Q: The target is a Single Cache domain 2-containing protein from Burkholderiales.

Target sequence: MKRLITKSALWLGVALMAGGGGIARAATTEEAVALVKEAVQLVRQDREKAFTEFNNPAGRFVKGELYIVAVSLDGVVLAHGANAKMINKNILEIKDTDGKQFVKEQTNLAKTKGSGWVDFRWPNPVTKAIEPKTVYIEKVDDLLIAGGIYKK

Starting minibinder: MSKKVAELLLFILYHVMKDDYEAAEKKMEELEEQMKKEGLSKEVRKKMIKKLREKIEEYKKSGGKGNVAYIIDTVIEEYKEEKEKQQ

Predicted starting complex, target first:
């Protein structure tokens, strides 16, 4: 005697959902800005809670390729939504494949204008290729908050 | 500096920053092969890979502290110098 077969309706329901088409979609620039602004507001209210939430890979600050990174103005990673191993590393002087010191550019932008976009090339963990990326940064207190998307 | 070498060096740095030393080692093997294709001698390639491994070991011993860019920056400068000699 086989196991219970009354799951036939559930199996059909799964097949119908599989016919729905869309898989995870790439985030938009508008979504990146919105997430960064939400993150900035949380940092202003409770920095330790903010970093804990940013670091949670299942949390509201991780949406596929879009995640939050908090970086000191000296280039030290304070929180990282994609990889906790990055935390406490000094990344100020890293260069992309074009020699662009994009973190130094982010910190300078934070200090001079308070917010803006920085473009660079970076490994995409999904495609495993180096791809163009754009990152919105916004200064809050003594750090910057970054959120980015891969350009398509 | 060739685009392929630049990408391989960035992948090495990326994997080291993630504490994924197995993946970094695989990329170092690819880097040596690419330098061979670009006409760098075996002596030069071995020296550069040895230097890169030494920088990774220093990084590991520091507990991942310090400026991570230094892992590859001196290797980048040596590669450029050796390519310039090659004409």
């Amino acid at each position: 005697m086989k196991r219970l077969i009354t799951k036939s309706a559930l199996w059909l329901g799964v097949a119908l959902m599989a016919g729905g088409g869309g898989i995870a979609r790439a985030a938009t620039t508008e979504e990146a800005v919105a997430l960064v602004k939400e993150a900035v507001q949380l940092v202003r209210q409770d920095r330790e809670k903010a970093f804990t939430e940013f670091n949670n890979p299942a949390g509201r600050f991780v949406k596929g390729e879009l995640y939050i990174v908090a970086v000191s103005l000296d280039g030290v990673v304070l929180a990282h939504g994609a990889n906790a191993k990055m935390i406490n590393k000094n990344i100020l002087e890293i260069k992309d494949t074009d020699g662009k010191q994009f973190v130094k550019e982010q910190t300078n932008l934070a200090k001079t204008k308070g917010s803006g976009w920085v473009d660079f090339r970076w490994p995409n963990p999904v495609t495993k290729a180096i791809e163009p990326k754009t990152v919105y940064i916004e200064k809050v207190d003594d750090l910057l908050i970054a959120g980015g998307i891969y350009k398509k | 500096m060739s685009k392929k070498v630049a990408e391989l060096l960035l992948f090495i740095l990326y994997h080291v920053m993630k504490d994924d030393y197995e993946a970094a080692e695989k990329k170092m093997e690819e880097l040596e092969e690419q330098m061979k294709k670009e006409g760098l001698s075996k002596e030069v390639r071995k020296k550069m890979i040895k230097k890169l491994r030494e920088k990774i070991e220093e990084y590991k011993k520091s507990g991942g502290k310090g400026n991570v860019a230094y892992i590859i920056d001196t290797v980048i400068e040596e590669y450029k110098e050796e390519k310039e000699k090659q004409q």

A: All structures and outcomes here come from computation, not measurement, and real binding may differ.

Q: Mutating the binder's Glu7 to Gln and Tyr14 to Asp: good idea or bad idea?

A: Bad idea; predicted binding drops sharply. On the first helix, Gln7 keeps the target's Ile130 but loses Thr97. Asp14 still meets the target's Trp122 and Pro123, but a small charged group probably suits those rings poorly.

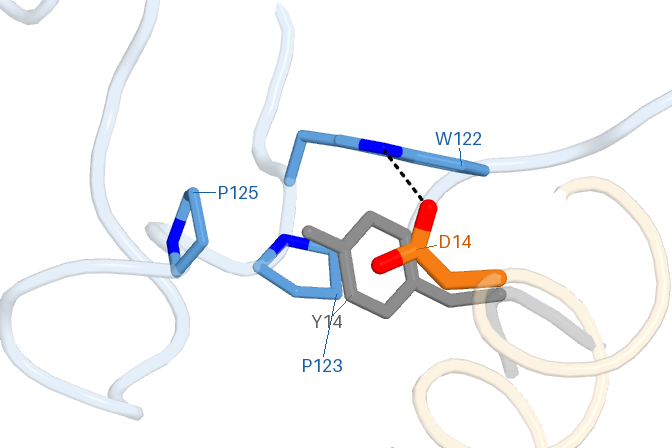
Tyr14 to Asp near target Trp122 and Pro123, with the old side chain gray, the new orange and target residues blue. Dashes in these pictures mark polar contacts in a single prediction; some don't hold up in repeat predictions, and the text doesn't count them.

Q: What's the likely effect of Tyr14 to Leu, Val68 to Tyr and Asp73 to Gln?

A: Likely a large loss in binding. Tyr68 touches more of the target, but this loop loses its backbone-to-backbone hydrogen bond with target Asn90. Leu14 keeps its partners, though without an aromatic ring, and Gln73 remains peripheral.

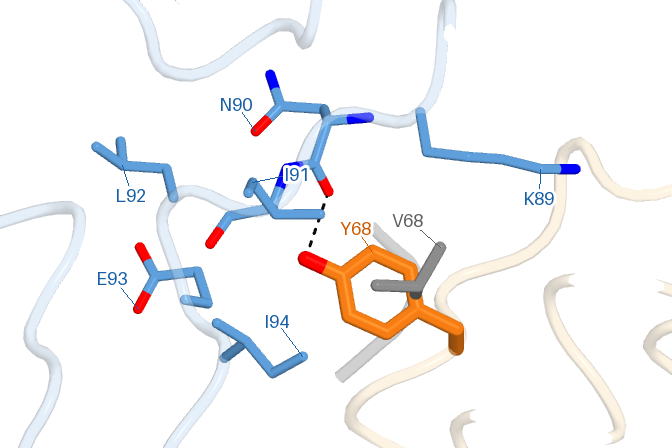
Val68 to Tyr near target Asn90, Ile91 and Ile94.

Q: Do Asp20 to Glu and Lys27 to Tyr tighten or loosen the complex?

A: Neither; modelled binding is about the same. Both positions lack lasting target contacts, before and after. Binder Asp19 loses its salt bridge to target Lys89, apparently at little cost.

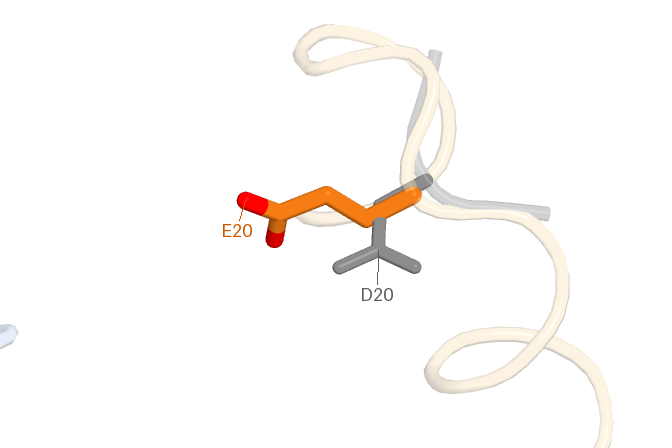
Asp20 to Glu, with no target residue close enough to draw.

Q: True or false: with Phe11 to Trp and Met17 to Tyr, the binder binds less well than the working design.

A: True, it is predicted to bind far less well. Trp11 keeps the same partners. Tyr17 leaves the target's Trp122 for Ile91 and Ile94, while binder Val68 and Ala69 lose their hold on those isoleucines. The ring may be crowding them out.

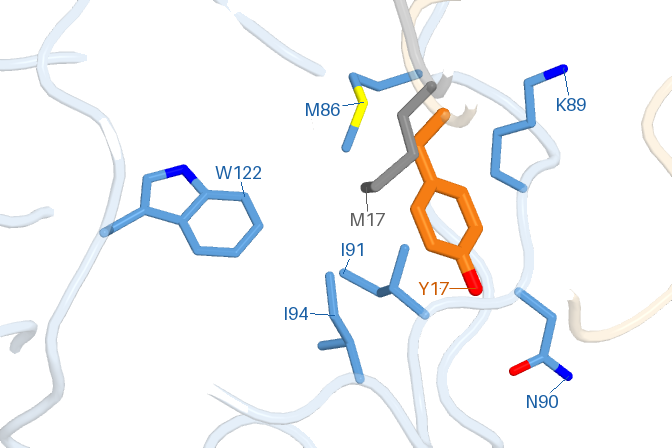
Met17 to Tyr among target Met86, Ile91, Ile94 and Trp122.

Q: If the binder carried Ala6 to Gly, Val68 to Pro and Asp73 to Ser, would binding get stronger?

A: No, it is expected to weaken greatly. Gly6 only grazes target Thr97, and Ser73 drifts out of contact. Pro68, which has no backbone NH to donate, loses the hydrogen bond with target Asn90.

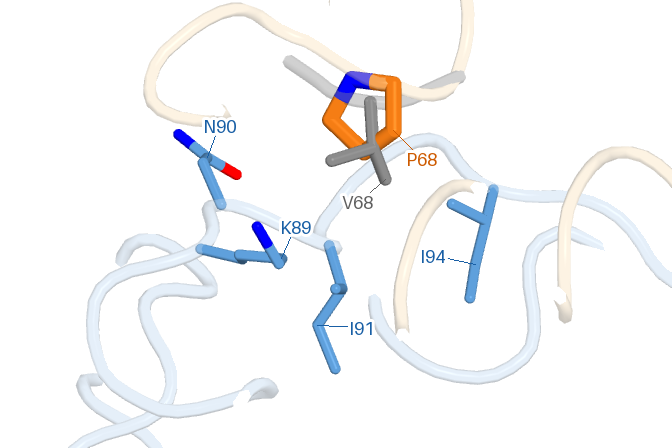
Val68 to Pro near target Asn90 and Ile94.

Q: Ala6 to Asp with Asp73 to Ser: good idea or bad?

A: Bad; predicted affinity falls. Asp6 gives up alanine's snug fit against target Thr97, and Ser73 loses a faint contact with target Lys95. Either could contribute.

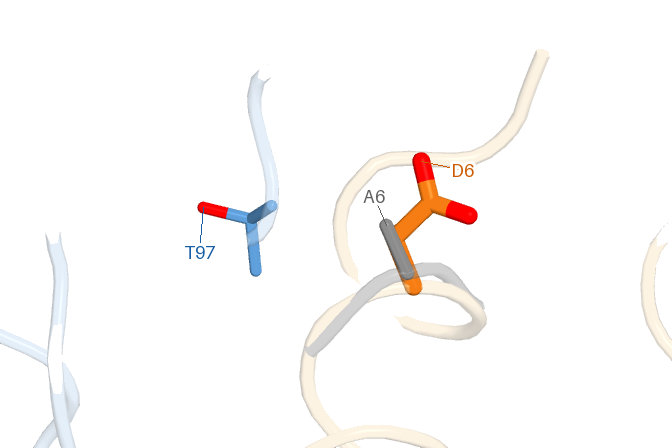
Ala6 to Asp beside target Thr97.

Q: What should we expect from Gly64 to Lys and Asn67 to Asp?

A: Likely no real change. In the loop, Lys64 skims target Lys89 as glycine did. Asp67 adds contact with target Asn90 and a hydrogen bond to Glu93's backbone, perhaps offset by repulsion from that glutamate.

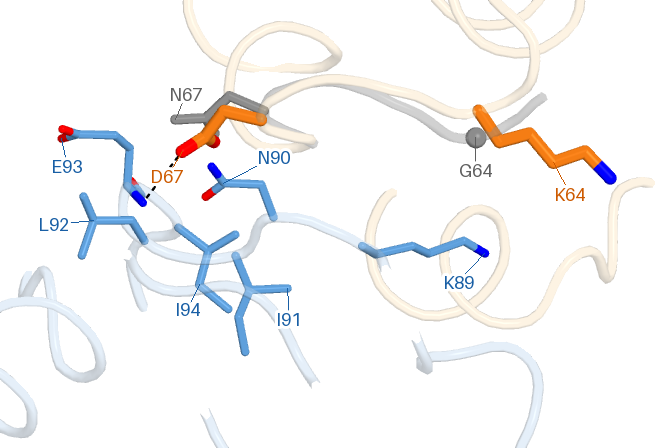
Asn67 to Asp and Gly64 to Lys near target Lys89, Asn90 and Glu93.

Q: Do Leu10 to Lys and Asp19 to Glu tighten or loosen the complex?

A: They loosen the modelled complex severely, leaving no reliable placement. Leu10 normally nestles among the target's Asp96, Thr97, Trp122, Pro123 and Ile130. Burying a charge there probably costs more than lengthening the acid at 19.

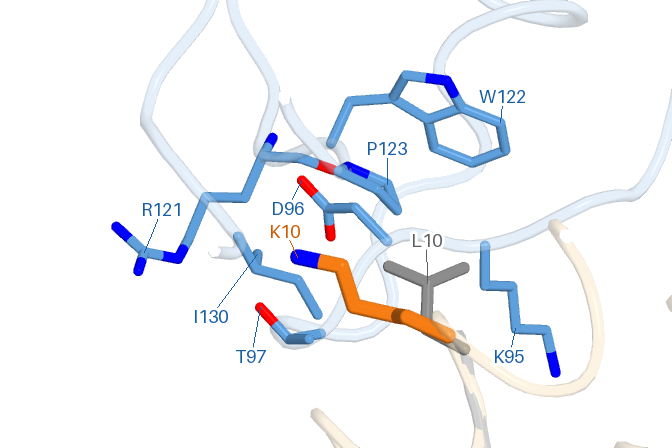
Leu10 to Lys, overlaid on the earlier pose, near target Thr97, Trp122 and Ile130.

Q: True or false: Tyr14 to Ser, Asp19 to Glu and Gly66 to His leave binding weaker.

A: True, much weaker in the prediction. Glu19 preserves the salt bridge to target Lys89, and position 66 stays marginal. Ser14 hardly reaches the target's Trp122 and Pro123, so the missing ring is the likeliest cause.

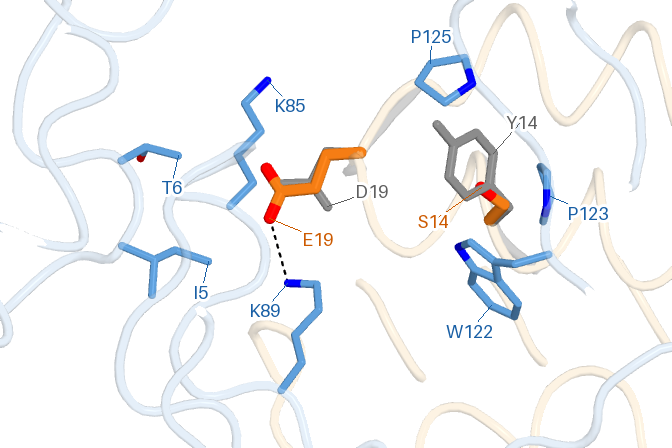
Asp19 to Glu and Tyr14 to Ser near target Lys85, Lys89, Trp122 and Pro123.

Q: Would Ala6 to Met, Phe11 to Leu and Gly66 to Pro strengthen binding?

A: No, predicted binding weakens instead. Met6 still rests on target Thr97, and Pro66 makes no lasting contact. Leu11 holds the target's Pro123 and Ile130 but loses Lys128 and Ala129, suggesting this patch prefers a broader side chain.

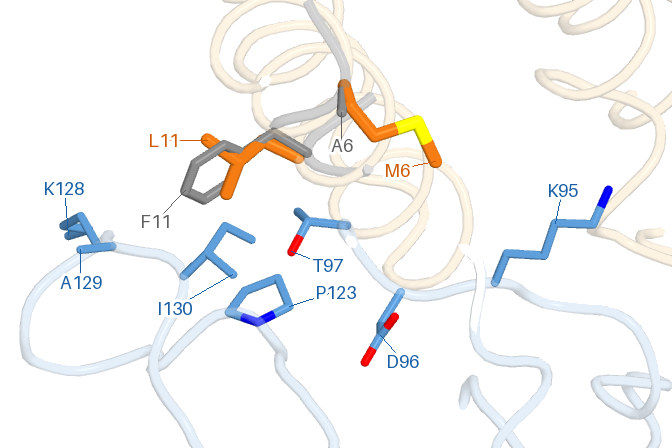
Phe11 to Leu and Ala6 to Met near target Thr97, Pro123 and Ile130.

Q: Glu7 to Ser, Met17 to Glu and Asp19 to Gln: good idea or bad?

A: Bad; computed binding collapses, and the binder's position becomes uncertain. A charge replacing Met17 plausibly suits the target's nonpolar Met86 and Trp122 poorly, though the other mutations also shorten or neutralize interface side chains.

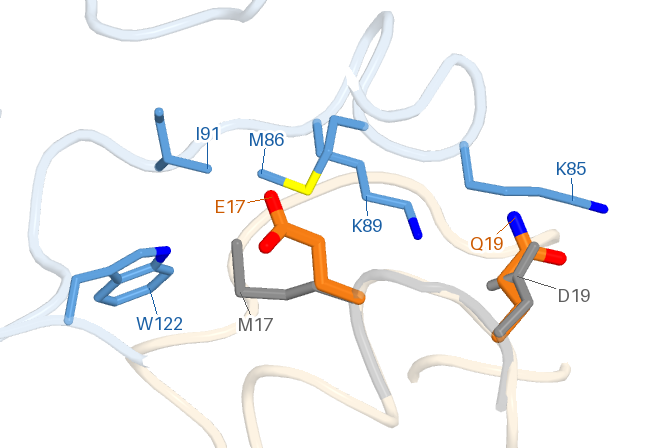
Met17 to Glu and Asp19 to Gln, overlaid on the earlier pose, near target Lys85, Met86 and Trp122.

Q: What's the likely effect of Phe11 to Tyr and Gly64 to Tyr?

A: Likely little change. Tyr11 trades packing on the target's Lys128 and Ala129 for hydrogen bonds to the backbone of Lys128 and Ile130. Tyr64 leans on target Lys89, which loses its hydrogen bond with binder Tyr59. Gains and losses seem to cancel.

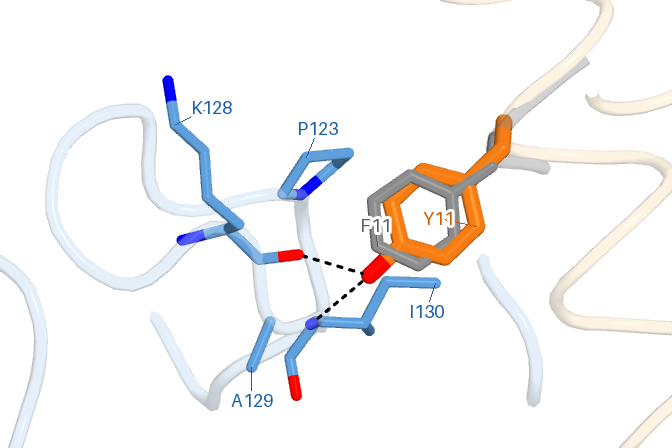
Phe11 to Tyr near target Pro123, Lys128 and Ile130.

Q: Do Glu7 to Tyr, Tyr14 to Asn and Asp73 to Glu tighten or loosen the complex?

A: They loosen it drastically in the model, with no trustworthy arrangement left to inspect. Asn14 removes the ring against target Trp122 and Pro123, fitting the earlier losses there, but bulk at 7 could also contribute.

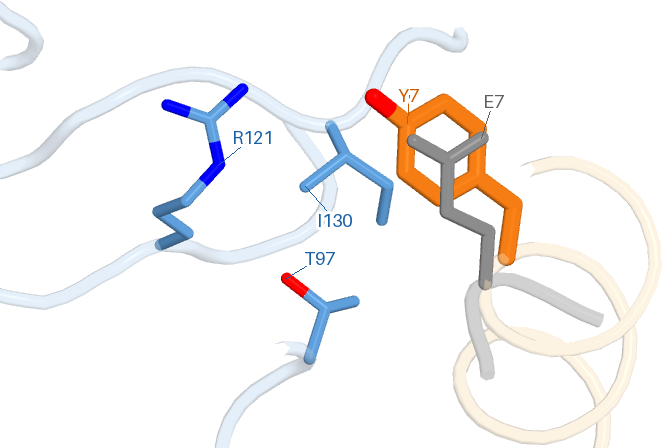
Glu7 to Tyr near target Thr97, Arg121 and Ile130.

Q: True or false: Leu10 to Phe with Ala69 to Leu weakens binding.

A: True, and the predicted loss is large. Phe10 keeps most partners but loses target Asp96, while Leu69, on the fourth helix, still meets target Glu93 and Ile94. Binder Ala6 and Phe11 each lose a contact, so the added bulk may be pushing the surfaces apart.

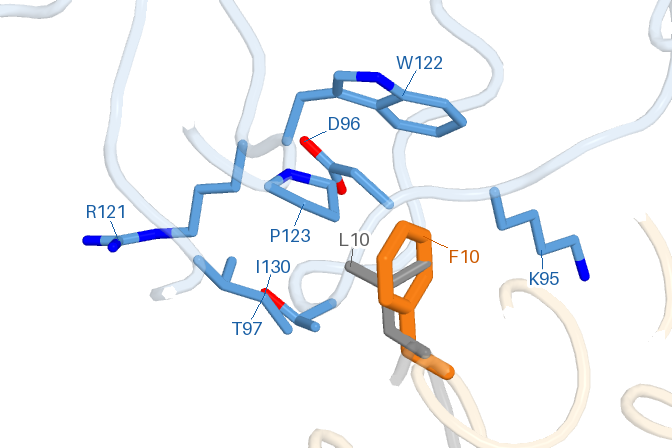
Leu10 to Phe among target Asp96, Thr97, Trp122 and Ile130.

Q: With Glu7 to Tyr, Met17 to Lys and Val68 to Phe, would binding get stronger?

A: No, it is expected to be far weaker, and no dependable binding position emerges. Lys17 would bring a charge beside the target's Met86 and Lys89, and both new rings may crowd the interface. Their effects can't be separated.

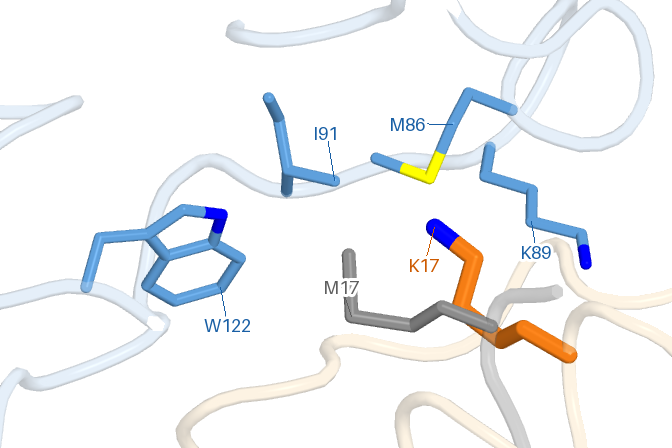
Met17 to Lys, overlaid on the earlier pose, near target Met86, Lys89 and Trp122.

Q: Met17 to Tyr, Asn67 to Glu and Asp73 to Asn: good idea or bad?

A: Bad; predicted affinity falls steeply. Asn73 gains a hydrogen bond to target Glu93's backbone, while Glu67 slips off that residue. Tyr17 again reaches target Ile91, and binder Val68 again loses both Ile91 and Asn90, supporting the crowding explanation.

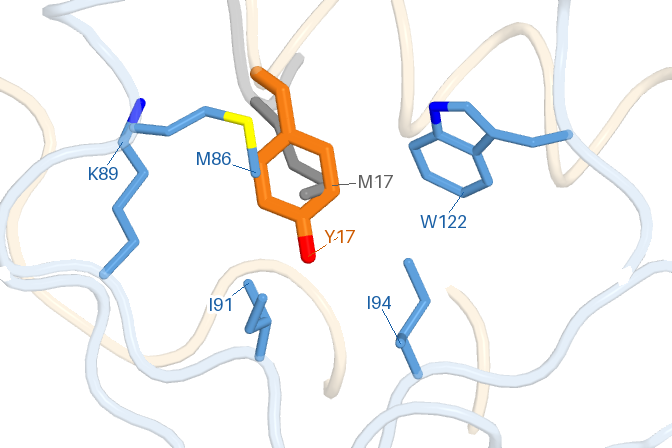
Met17 to Tyr near target Met86, Lys89 and Ile91.

Q: What's the likely effect of Phe11 to Trp, Lys18 to Thr and Ala23 to Leu?

A: Likely a gain in binding, and this becomes the working design. Trp11 lays a larger ring over the target's Pro123, Lys128, Ala129 and Ile130. Thr18 settles against target Asn83 and removes a positive charge near Lys85 and Lys89. Either may help, while Leu23 stays off the interface. The gain comes despite binder Met17 and Asp19 losing their polar bonds to target Lys89.

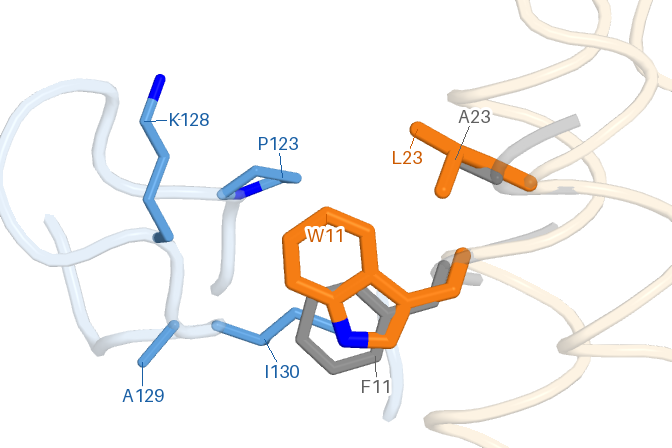
Phe11 to Trp and Ala23 to Leu, with target Pro123, Lys128, Ala129 and Ile130.

Q: Do Thr18 to Ser and Asn67 to Glu tighten or loosen that complex?

A: They tighten the modelled complex, and both join the working design. Ser18 turns simple contact with target Asn83 into a hydrogen bond. Glu67 gives up a hydrogen bond to target Glu93 but lies against both it and Asn90. The credit could belong to either mutation.

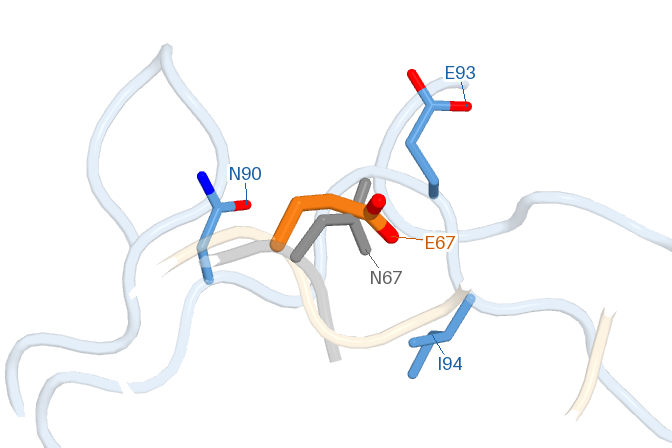
Asn67 to Glu near target Asn90 and Glu93.

Q: True or false: with Glu67 to His and Ala69 to Arg, binding is weaker than in the working design.

A: True, far weaker by prediction. His67 only brushes the target's Asn90 and Glu93. Arg69 puts a positive charge beside target Lys95, which loses the salt bridge it has with binder Asp73 in the working design. Repulsion and bulk are both plausible causes.

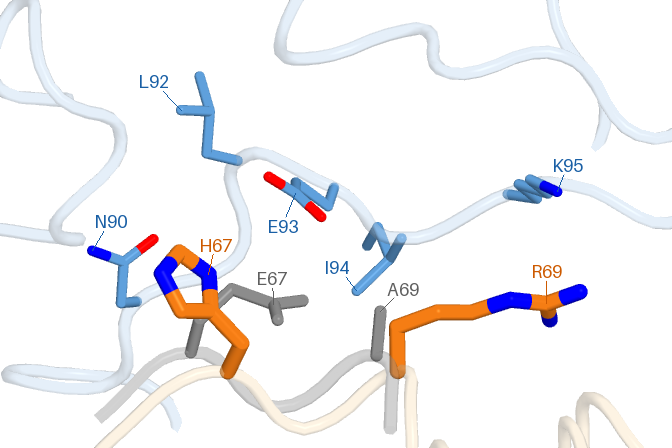
Glu67 to His and Ala69 to Arg near target Asn90, Glu93 and Lys95.

Q: Which design is best overall?

A: The one carrying Phe11 to Trp, Lys18 to Ser, Ala23 to Leu and Asn67 to Glu. It is predicted to bind better than the start, with a confidently modelled interface.

Final sequence: MSKKVAELLLWILYHVMSDDYELAEKKMEELEEQMKKEGLSKEVRKKMIKKLREKIEEYKKSGGKGEVAYIIDTVIEEYKEEKEKQQ

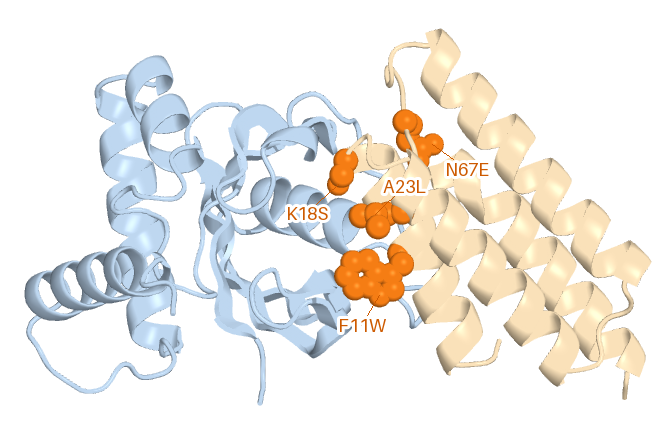
The final complex, target pale blue and binder pale orange, with side chains that differ from the start as orange spheres.

Q: What does this target want from a binder?

A: Since the mutations come in groups, single-position preferences are inferences. The predictions favor a first helix with Leu10, a broad aromatic at 11 and Tyr14 covering the target's patch around Trp122, Pro123 and Ile130. Binder Ala6 and Glu7 rest on target Thr97, Leu13 on Ile94, and flexible, nonpolar Met17 on Met86.

Further along, they favor compact Val68 and Ala69 against the target's Ile91 and Ile94, with Val68's backbone bonded to Asn90. Around the rim, a small hydroxyl side chain at 18 suits target Asn83, Glu67 lies against Asn90 and Glu93, and Asp19 and Asp73 pair with the target's Lys85 and Lys95.

They disfavor charges at binder positions 10, 14 and 17, losing the ring at 14, proline at 68, and extra bulk at 10, 17, 68 or 69.